# Antibody substitutions against a Phenylobacterium protein

The target is a carph-isopro domain-containing protein from Phenylobacterium, possibly represented here by just one domain.

Target sequence: MTTVRQIISRCGGNRVVAEWLGLDRSAVQRWGIGNRVPAKHWAALIQEAGKRGVVVTVDELLPPGVPLKPAKPSSPSKQEAA

The binder is an antibody Fv with a heavy chain (HC) and a light chain (LC), each numbered sequentially.

Starting design: VH: EVQLVESGGGLIQPGGSLRLSCAASGLTFSNYSMSWVRQAPGKGLEWVSVITVDGPTDYADSVKGRFTISRDNSKNTLYLQMNSLRAEDTAVYYCAREYNTWYSWGQGTLVTVSS VL: DIQMTQSPSSLSASVGDRVTITCQASQDVDNDLNWYQQKPGKAPKLLIYDSTNLYTGVPSRFSGSGSGTDFTFTISSLQPEDIATYYCQQAFVFPYTFGQGTRLEIK

Predicted complex (target, then binder):
């Protein structure tokens, strides 16, 4: 299972990811510590990585144990794209 | 000026417990991730634990399950609860504030675990 | 985790000598490498950040260079007060790991 630290390393480290997204390096560091990228940053992260030939998927960004689809179809819901 | 002052170190027998404190001043404490870093006598620096501004924590494998990091932002204080202490935990423990990926350090507090 | 290896482990030099310490990372860490000085009985103190930048108040005889995996820390003219152990630290990705240290003595 890919960790957020591994994703950050693949992308070029805390400094590079922070520069891509206009964030402080400390914010990206905290993602690695908590093993979670805030969902508001997923689209931009995937896009910026892709511009540089780095593949980051929504599946890798999901917190551990979060299903890609609802297990119970009784509620109106949609699978969110990153 | 940022000041970090550790306290709570001392001599303890193996299996004992200690709680370290780090009083912070000269900063908006709640804005910073905080770490404990230790140094055994005559040895190098070893990161021990981190707590982020928003709560997530992490630990070195050597202390997982025995040490608990916490913070009280209303008191500008970082804590390390150390349980089940072992001789290899003997070290100076530094409080460290993370800023732009480098540490600002306190002066440390000595913990000695010996029979 | 990223391993940081310093060379040498210790050295002795005379006042006025040029001193060089190297640090090698187990993977590319770009220029995200810091240098600390630790005097006996004291906490580490930041000297160099992001490989080459001198921290505020640090004497200009200290310098750093390198990127990727190979880094160099230099004291251009050693002074008696430079007796210390020097540590590199990568800041590329957490956990930020340290070299084992280089103990510097004056002859």
């Amino acid at each position: 299972m890919t960790t957020v630290r591994q994703i950050i390393s693949r992308c070029g480290g805390n400094r590079v990811v922070a520069e891509w997204l206009g964030l402080d390096r400390s914010a990206v560091q905290r993602w690695g510590i908590g093993n979670r990228v805030p969902a508001k940053h997923w689209a931009a992260l995937i896009q910026e990585a892709g511009k540089r030939g780095v593949v980051v998927t929504v599946d890798e960004l999901l917190p551990p144990g979060v299903p890609l689809k609802p297990a119970k179809p009784s509620s109106p819901s949609k699978q969110e794209a990153a | 000026e940022v000041q970090l002052v550790e306290s709570g170190g001392g001599l303890i027998q193996p299996g004992g417990s200690l709680r370290l404190s780090c009083a912070a001043s000269g900063l908006t404490f709640s804005n910073y991730s905080m770490s404990w870093v230790r140094q055994a006598p005559g040895k190098g620096l070893e990161w021990v634990s981190v707590i982020t501004v928003d709560g997530p924590t992490d630990y070195a494998d050597s202390v997982k399950g025995r040490f608990t990091i916490s913070r009280d932002n209303s008191k500008n204080t970082l804590y390390l609860q150390m349980n089940s202490l072992r001789a290899e935990d003997t070290a100076v423990y530094y409080c460290a504030r993370e800023y732009n990926t480098w540490y600002s350090w306190g002066q440390g507090t000595l913990v000695t675990v010996s029979s | 985790d990223i391993q940081m290896t310093q060379s040498p482990s210790s050295l002795s030099a005379s006042v006025g000598d040029r001193v060089t310490i190297t640090c090698q990372a187990s993977q590319d860490v770009d220029n995200d490498l810091n240098w600390y000085q630790q005097k006996p009985g004291k906490a580490p103190k930041l000297l160099i950040y992001d490989s080459t930048n001198l921290y505020t108040g640090v004497p200009s005889r200290f310098s750093g260079s390198g990127s990727g995996t190979d880094f160099t820390f230099t004291i251009s003219s050693l002074q008696p007060e430079d007796i210390a152990t020097y540590y590199c630290q990568q800041a590329f990705v957490f956990p930020y790991t340290f070299g084992q240290g280089t103990r510097l003595e004056i002859k």

The site is mostly helical, taking in target Arg5, Ile8, Ser9, Asn14, Arg15, Val16, Arg25, Ser26, Gln29, Arg30, Ile33 and Gly34, plus Gly12 and Gly13 in a loop.

All structures and binding changes here are computed, not measured in the lab. Each mutant is built on and compared with the baseline, the best design so far.

## HC Val53Thr + HC Asp58Asn + LC Asp32Glu

Q: HC Val53 packs against target Arg30, while HC Asp58 and LC Asp32 form salt bridges with target Arg5 and Arg15, respectively. Do these substitutions help or hurt?

A: They hurt predicted binding badly, leaving no reliable pose. Neutralizing one salt-bridge partner and lengthening another may weaken the hold on the arginines.

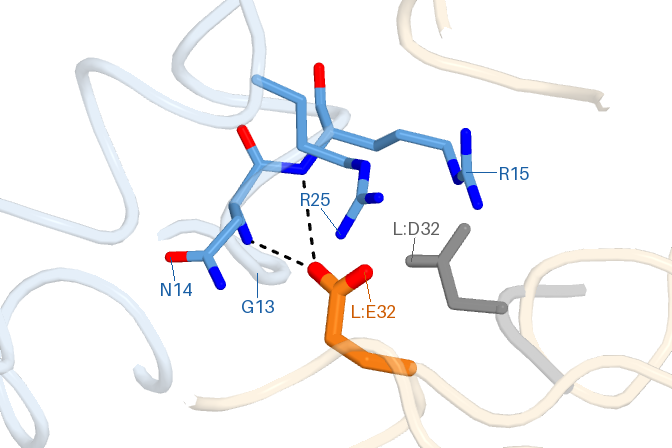
LC Asp32Glu near target Asn14, Arg15 and Arg25, with old side chains gray, new ones orange and target residues blue. Here and below, any dashes link polar atoms that lie close in one sampled model; only those that persist from model to model count as bonds in the text.

## LC Phe92Tyr + LC Phe94Tyr

Q: In CDR-L3, Phe92 rests on target Ser9, Gly12 and Gly13, and Phe94 on target Gln29 and Ile33. Are these substitutions likely to reinforce the interaction?

A: No, it is likely undermined, and the pose becomes uncertain. An added hydroxyl may crowd position 94, though neither substitution is tested alone.

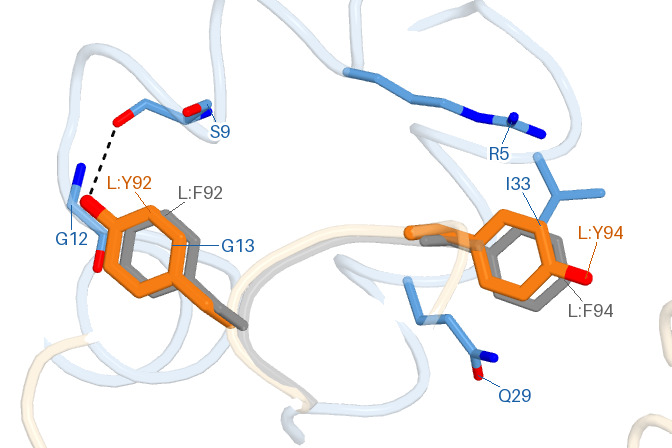
LC Phe92Tyr + LC Phe94Tyr near target Ser9, Gly12, Gln29 and Ile33.

## HC Thr52Trp + HC Val53Glu

Q: Both CDR-H2 residues lie against target Arg30, and Thr52 also meets target Ile33. Quick check: gain, loss or wash?

A: A large predicted loss, with no dependable placement. Glutamate could pair with arginine, but tryptophan may be too bulky for threonine's space.

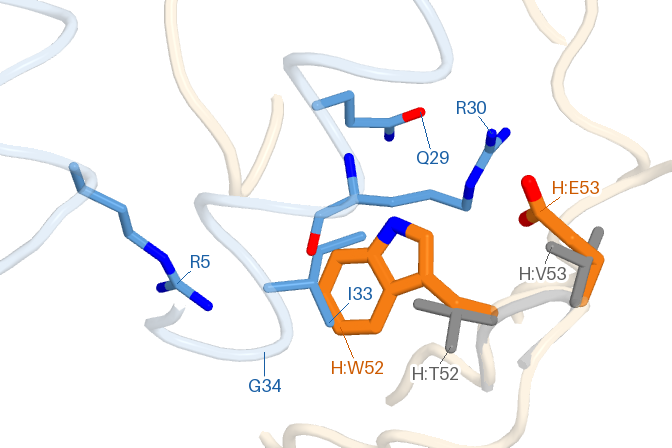
HC Thr52Trp + HC Val53Glu, overlaid on the baseline pose, near target Arg30 and Ile33.

## HC Ser33Arg + LC Phe92Leu

Q: HC Ser33 grazes target Arg30, and LC Phe92 covers target Ser9, Gly12 and Gly13. What is expected relative to the baseline?

A: Binding is likely much impaired, and the model cannot place the antibody confidently. The new arginine may repel target Arg30, and leucine lacks a flat ring to lay over the glycines.

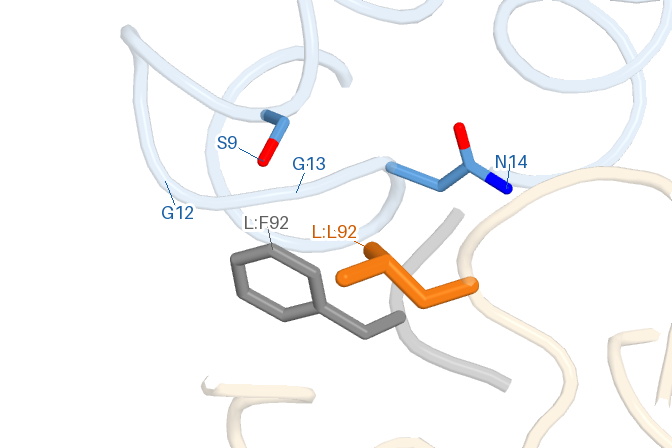
LC Phe92Leu, overlaid on the baseline pose, near target Ser9, Gly12 and Gly13.

## HC Val53His + LC Asp32Tyr

Q: HC Val53 contacts target Arg30, and LC Asp32 pairs with target Arg15. Does this mutant help or hurt?

A: It hurts severely in the prediction, and no trustworthy pose emerges. Tyrosine cannot form the salt bridge, a plausible part of the cost.

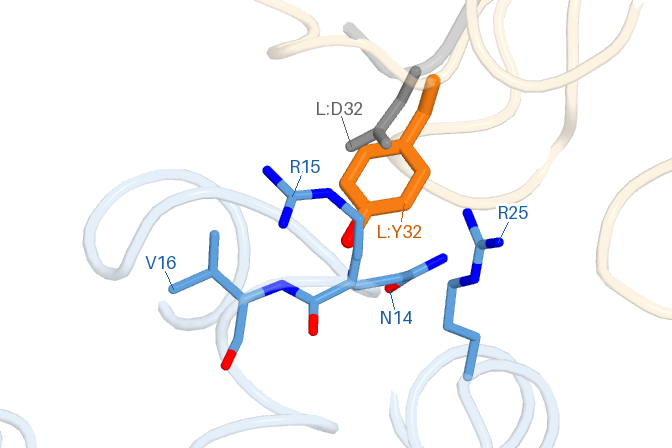
LC Asp32Tyr, overlaid on the baseline pose, near target Arg15 and Arg25.

## HC Asp58Glu + LC Tyr96Ile

Q: HC Asp58 pairs with target Arg5, while LC Tyr96 hydrogen-bonds to target Asn14 and packs against target Gln29. Is the interaction likely to be reinforced?

A: No, it is likely much undermined, with the pose unresolved. Glutamate's extra length may misplace the charge, or isoleucine, branched near the backbone, may fit poorly.

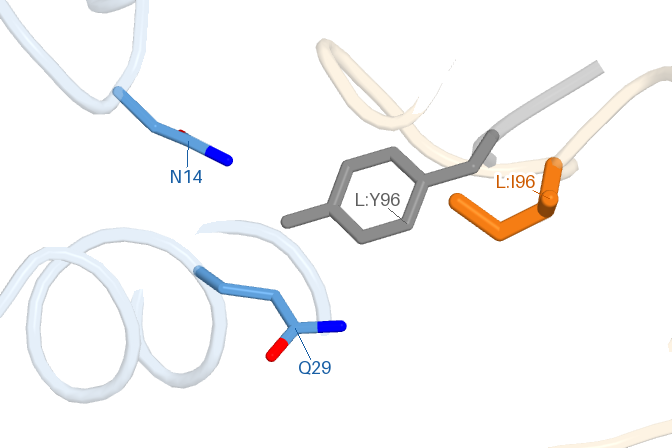
LC Tyr96Ile, overlaid on the baseline pose, near target Asn14 and Gln29.

## HC Thr52Ser + LC Asp30Glu + LC Phe92Asp

Q: HC Thr52 touches target Arg30 and Ile33, LC Asp30 pairs with target Arg15, and LC Phe92 covers the target's glycine loop. Gain, loss or wash?

A: A heavy predicted loss, without a convincing pose. Serine and aspartate probably give up packing surface, and glutamate may upset the salt bridge.

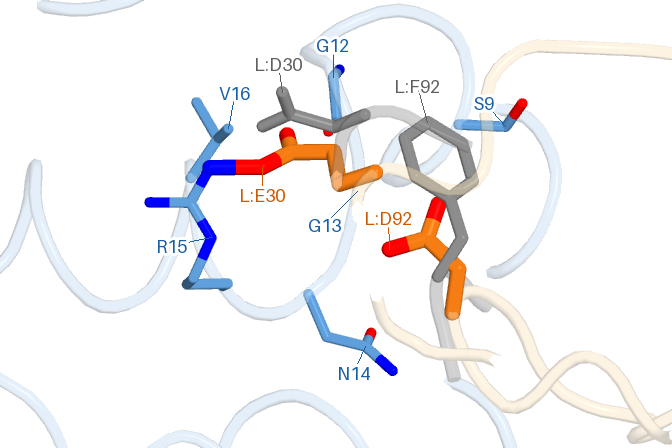
LC Phe92Asp + LC Asp30Glu near target Gly12, Gly13 and Arg15.

## HC Thr52Trp + LC Phe92Ser + LC Val93Ser

Q: HC Thr52 meets target Arg30 and Ile33, LC Phe92 the target's glycine loop, and LC Val93 target Arg5 and Ile8. How should binding compare with the baseline?

A: It is likely far weaker, and the placement is unreliable. The serines remove nonpolar surface from CDR-L3, while tryptophan may again crowd CDR-H2.

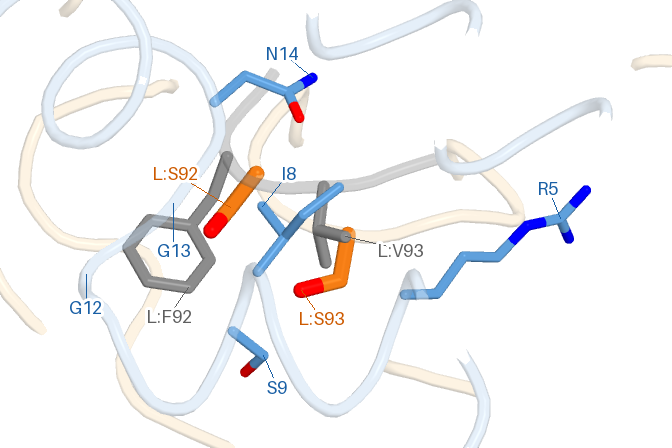
LC Phe92Ser + LC Val93Ser, overlaid on the baseline pose, near target Arg5, Ile8 and Gly12.

## LC Asp32Glu + LC Phe94Leu + LC Tyr96Ala

Q: LC Asp32 pairs with target Arg15. LC Phe94 and Tyr96 share target Gln29, and also reach target Ile33 and Asn14, respectively. Help or hurt?

A: The mutant hurts predicted binding greatly and yields no firm pose. Alanine may leave a gap beside target Gln29, and glutamate may be too long for the salt bridge.

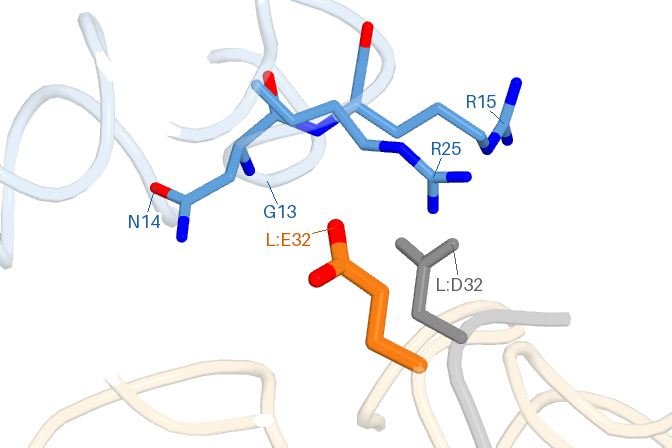
LC Asp32Glu, overlaid on the baseline pose, near target Asn14, Arg15 and Arg25.

## LC Val29Ile + LC Tyr55Lys

Q: Neither Val29 in CDR-L1 nor Tyr55 in CDR-L2 touches the target consistently. Are these substitutions likely to reinforce the interaction?

A: Yes, it is likely reinforced, and this mutant becomes the baseline. The new residues also lack steady target contacts, so contacts do not explain the gain. An indirect effect on loop shape is possible.

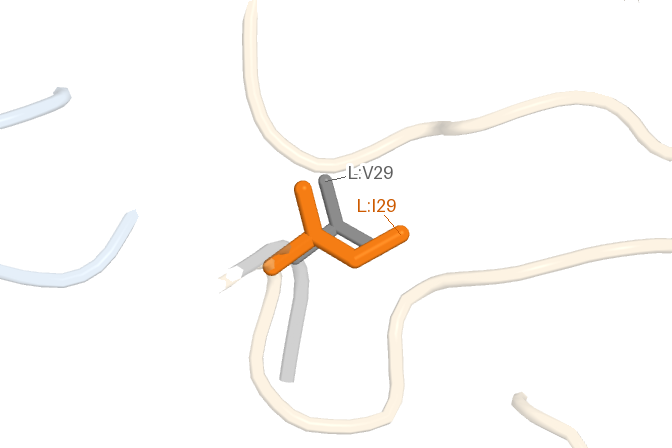
LC Val29Ile, with no target residue close enough to draw.

## LC Phe94Gly + LC Tyr96Leu

Q: LC Phe94 packs against target Gln29 and Ile33, while LC Tyr96 touches target Gln29 and hydrogen-bonds to target Asn14. Gain, loss or wash?

A: A large predicted gain, and both substitutions are carried forward. The LC Gly94 backbone hydrogen-bonds to target Arg5 and Gln29, and LC Leu96 keeps the Gln29 packing. The LC Ala91 backbone now bonds to target Asn14, and LC Pro95 settles against target Arg5. Removing both rings probably lets the CDR-L3 main chain approach these polar side chains.

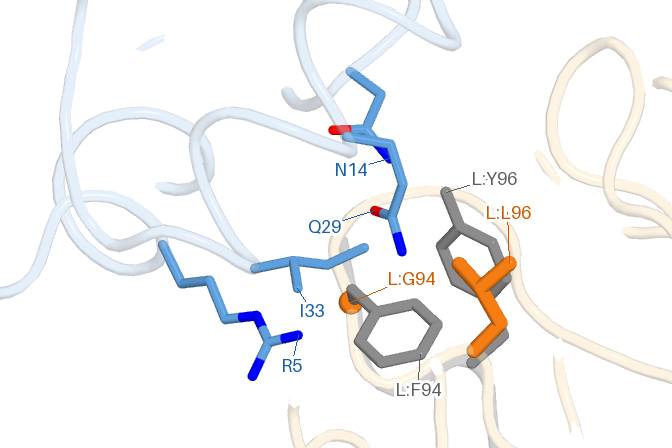
LC Phe94Gly + LC Tyr96Leu near target Arg5, Asn14, Gln29 and Ile33.

## HC Asp54Ile + LC Gln27Leu + LC Val93Thr

Q: HC Asp54 has no steady target contact, LC Gln27 hydrogen-bonds to target Ser9, and LC Val93 packs against target Arg5 and Ile8. What is expected relative to the baseline?

A: Binding is likely much impaired. HC Ile54 still makes no steady contact, LC Leu27 only brushes target Ser9, and LC Thr93 only skims its target neighbors. The lost hydrogen bond and looser nonpolar packing may both contribute.

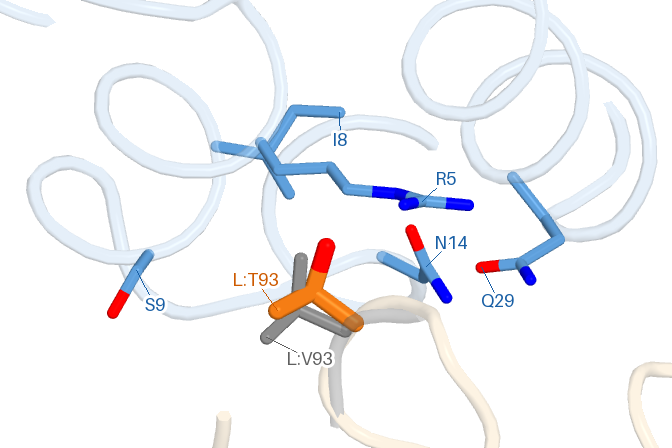
LC Val93Thr near target Arg5, Ile8 and Ser9.

## HC Thr52Tyr + LC Phe92Tyr + LC Gly94Tyr

Q: HC Thr52 contacts target Arg30 and Ile33, LC Phe92 covers the target's glycine loop, and the LC Gly94 backbone bonds to target Arg5 and Gln29. Do these tyrosines help or hurt?

A: They hurt predicted binding sharply, and the pose is uncertain. A ring at LC 94 probably blocks the close backbone approach, and another may crowd HC 52.

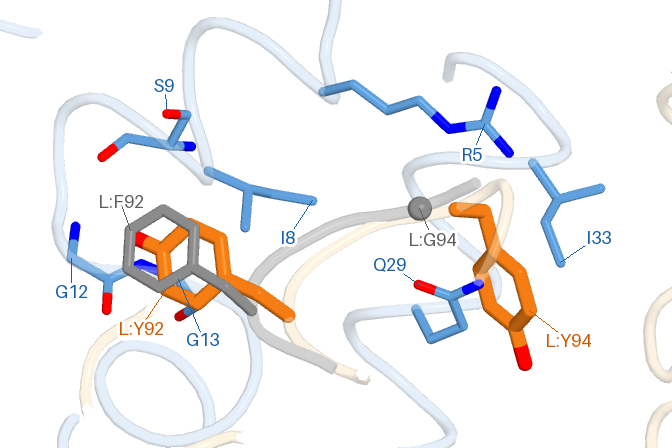
LC Phe92Tyr + LC Gly94Tyr, overlaid on the baseline pose, near target Arg5, Gly12, Gln29 and Ile33.

## HC Tyr99His + LC Asn31Gly + LC Phe92Tyr

Q: HC Tyr99 grazes target Ser26, and LC Asn31 hydrogen-bonds to target Arg15. LC Phe92 covers target Ser9, Gly12 and Gly13, and bonds through its backbone to target Asn14. Is the interaction likely to be reinforced?

A: Yes, it is likely reinforced, and all three join the baseline. LC Tyr92 keeps the earlier contacts and adds a hydrogen bond to the target Ser9 backbone. HC His99 still grazes target Ser26, while LC Gly31 loses the bond to target Arg15. The new hydroxyl may contribute, though it is not isolated. Its tolerance here suggests that the accompanying substitutions drove the earlier losses with Tyr92.

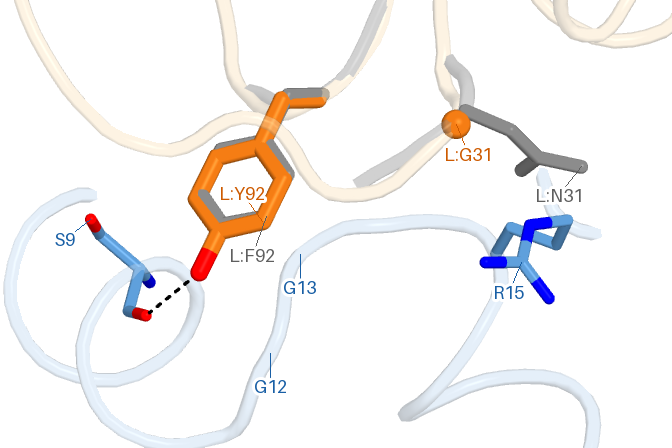
LC Phe92Tyr + LC Asn31Gly near target Ser9, Gly12, Gly13 and Arg15.

## LC Asp30Asn + LC Gly94Leu

Q: LC Asp30 forms a salt bridge with target Arg15, and the LC Gly94 backbone bonds to target Arg5 and Gln29. Gain, loss or wash?

A: A large predicted loss, in a different pose. LC Asn30 offers target Arg15 only a backbone hydrogen bond, and LC Leu94 packs against target Gln29 and Ile33. That packing seems a poor trade for the salt bridge and glycine's backbone bonds.

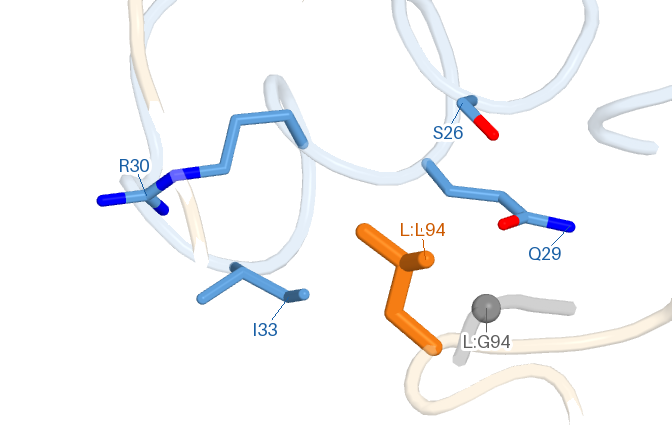
LC Gly94Leu, with the old binder overlaid on the new pose, near target Gln29 and Ile33.

## LC Asp30Glu + LC Asp32Tyr

Q: Both CDR-L1 aspartates form salt bridges with target Arg15, and Asp32 also packs against it. How should this mutant compare with the baseline?

A: Binding is likely far weaker. LC Glu30 merely brushes target Gly12 and Val16, while LC Tyr32 packs against target Arg15 without pairing its charge. Both salt bridges vanish, suggesting that side-chain length matters as well as charge.

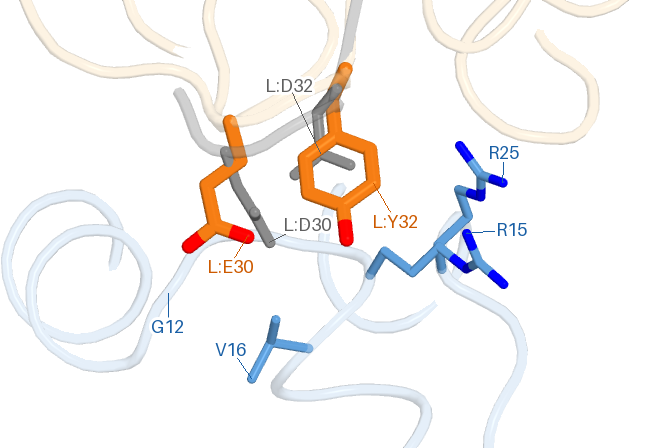
LC Asp32Tyr + LC Asp30Glu near target Gly12, Arg15 and Val16.

## HC Thr101Tyr + LC Val93Trp

Q: HC Thr101 in CDR-H3 rests against target Arg25, and LC Val93 against target Arg5 and Ile8. Do these substitutions help or hurt?

A: They hurt predicted binding badly, leaving no credible pose. Either ring may overfill a space suited to a small, branched side chain.

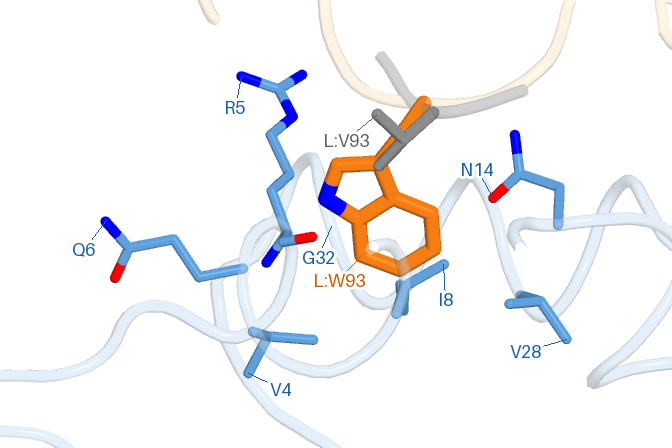
LC Val93Trp, overlaid on the baseline pose, near target Arg5, Ile8 and Asn14.

## The resulting design

The best design carries HC Tyr99His + LC Val29Ile + LC Asn31Gly + LC Tyr55Lys + LC Phe92Tyr + LC Phe94Gly + LC Tyr96Leu. It is predicted to bind far better than the start, with a confidently modelled interface.

Final design: VH: EVQLVESGGGLIQPGGSLRLSCAASGLTFSNYSMSWVRQAPGKGLEWVSVITVDGPTDYADSVKGRFTISRDNSKNTLYLQMNSLRAEDTAVYYCAREHNTWYSWGQGTLVTVSS VL: DIQMTQSPSSLSASVGDRVTITCQASQDIDGDLNWYQQKPGKAPKLLIYDSTNLKTGVPSRFSGSGSGTDFTFTISSLQPEDIATYYCQQAYVGPLTFGQGTRLEIK

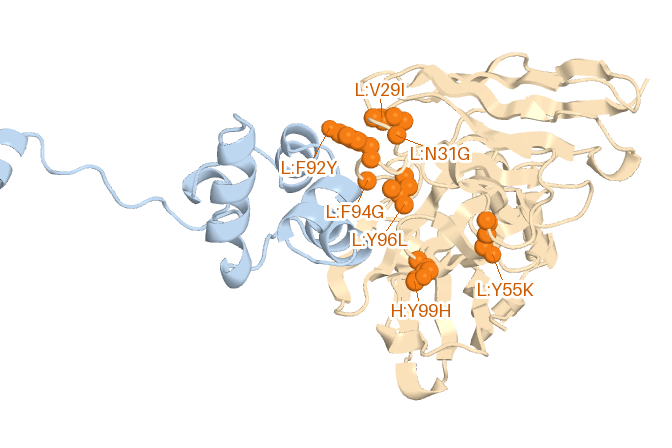
The final complex, with the target pale blue, the binder pale orange and side chains that differ from the start as orange spheres.

## What this target wants from a binder

Because the substitutions come in groups, these preferences are inferences.

The predictions favor aspartates facing the target's arginines: LC 30 and 32 at Arg15, LC 50 at Arg25, and HC 58 at Arg5. They also favor a CDR-L3 that lies close to the target. It has an aromatic ring at 92 over target Gly12 and Gly13, valine at 93 against target Arg5 and Ile8, glycine at 94 to allow backbone hydrogen bonds, and leucine at 96 against target Gln29.

Compact side chains appear to suit the heavy chain, with Val50, Thr52 and Val53 along target Arg30 and Ile33, Pro56 on target Gly34, and Asn100 and Thr101 against target Arg25. LC Gln27 supplies a hydrogen bond to target Ser9.

The predictions disfavor lengthening or neutralizing the aspartates at LC 30, LC 32 and HC 58, removing the ring at LC 92, putting polar residues at LC 93, and adding bulk at LC 93, LC 94, HC 52 or HC 101.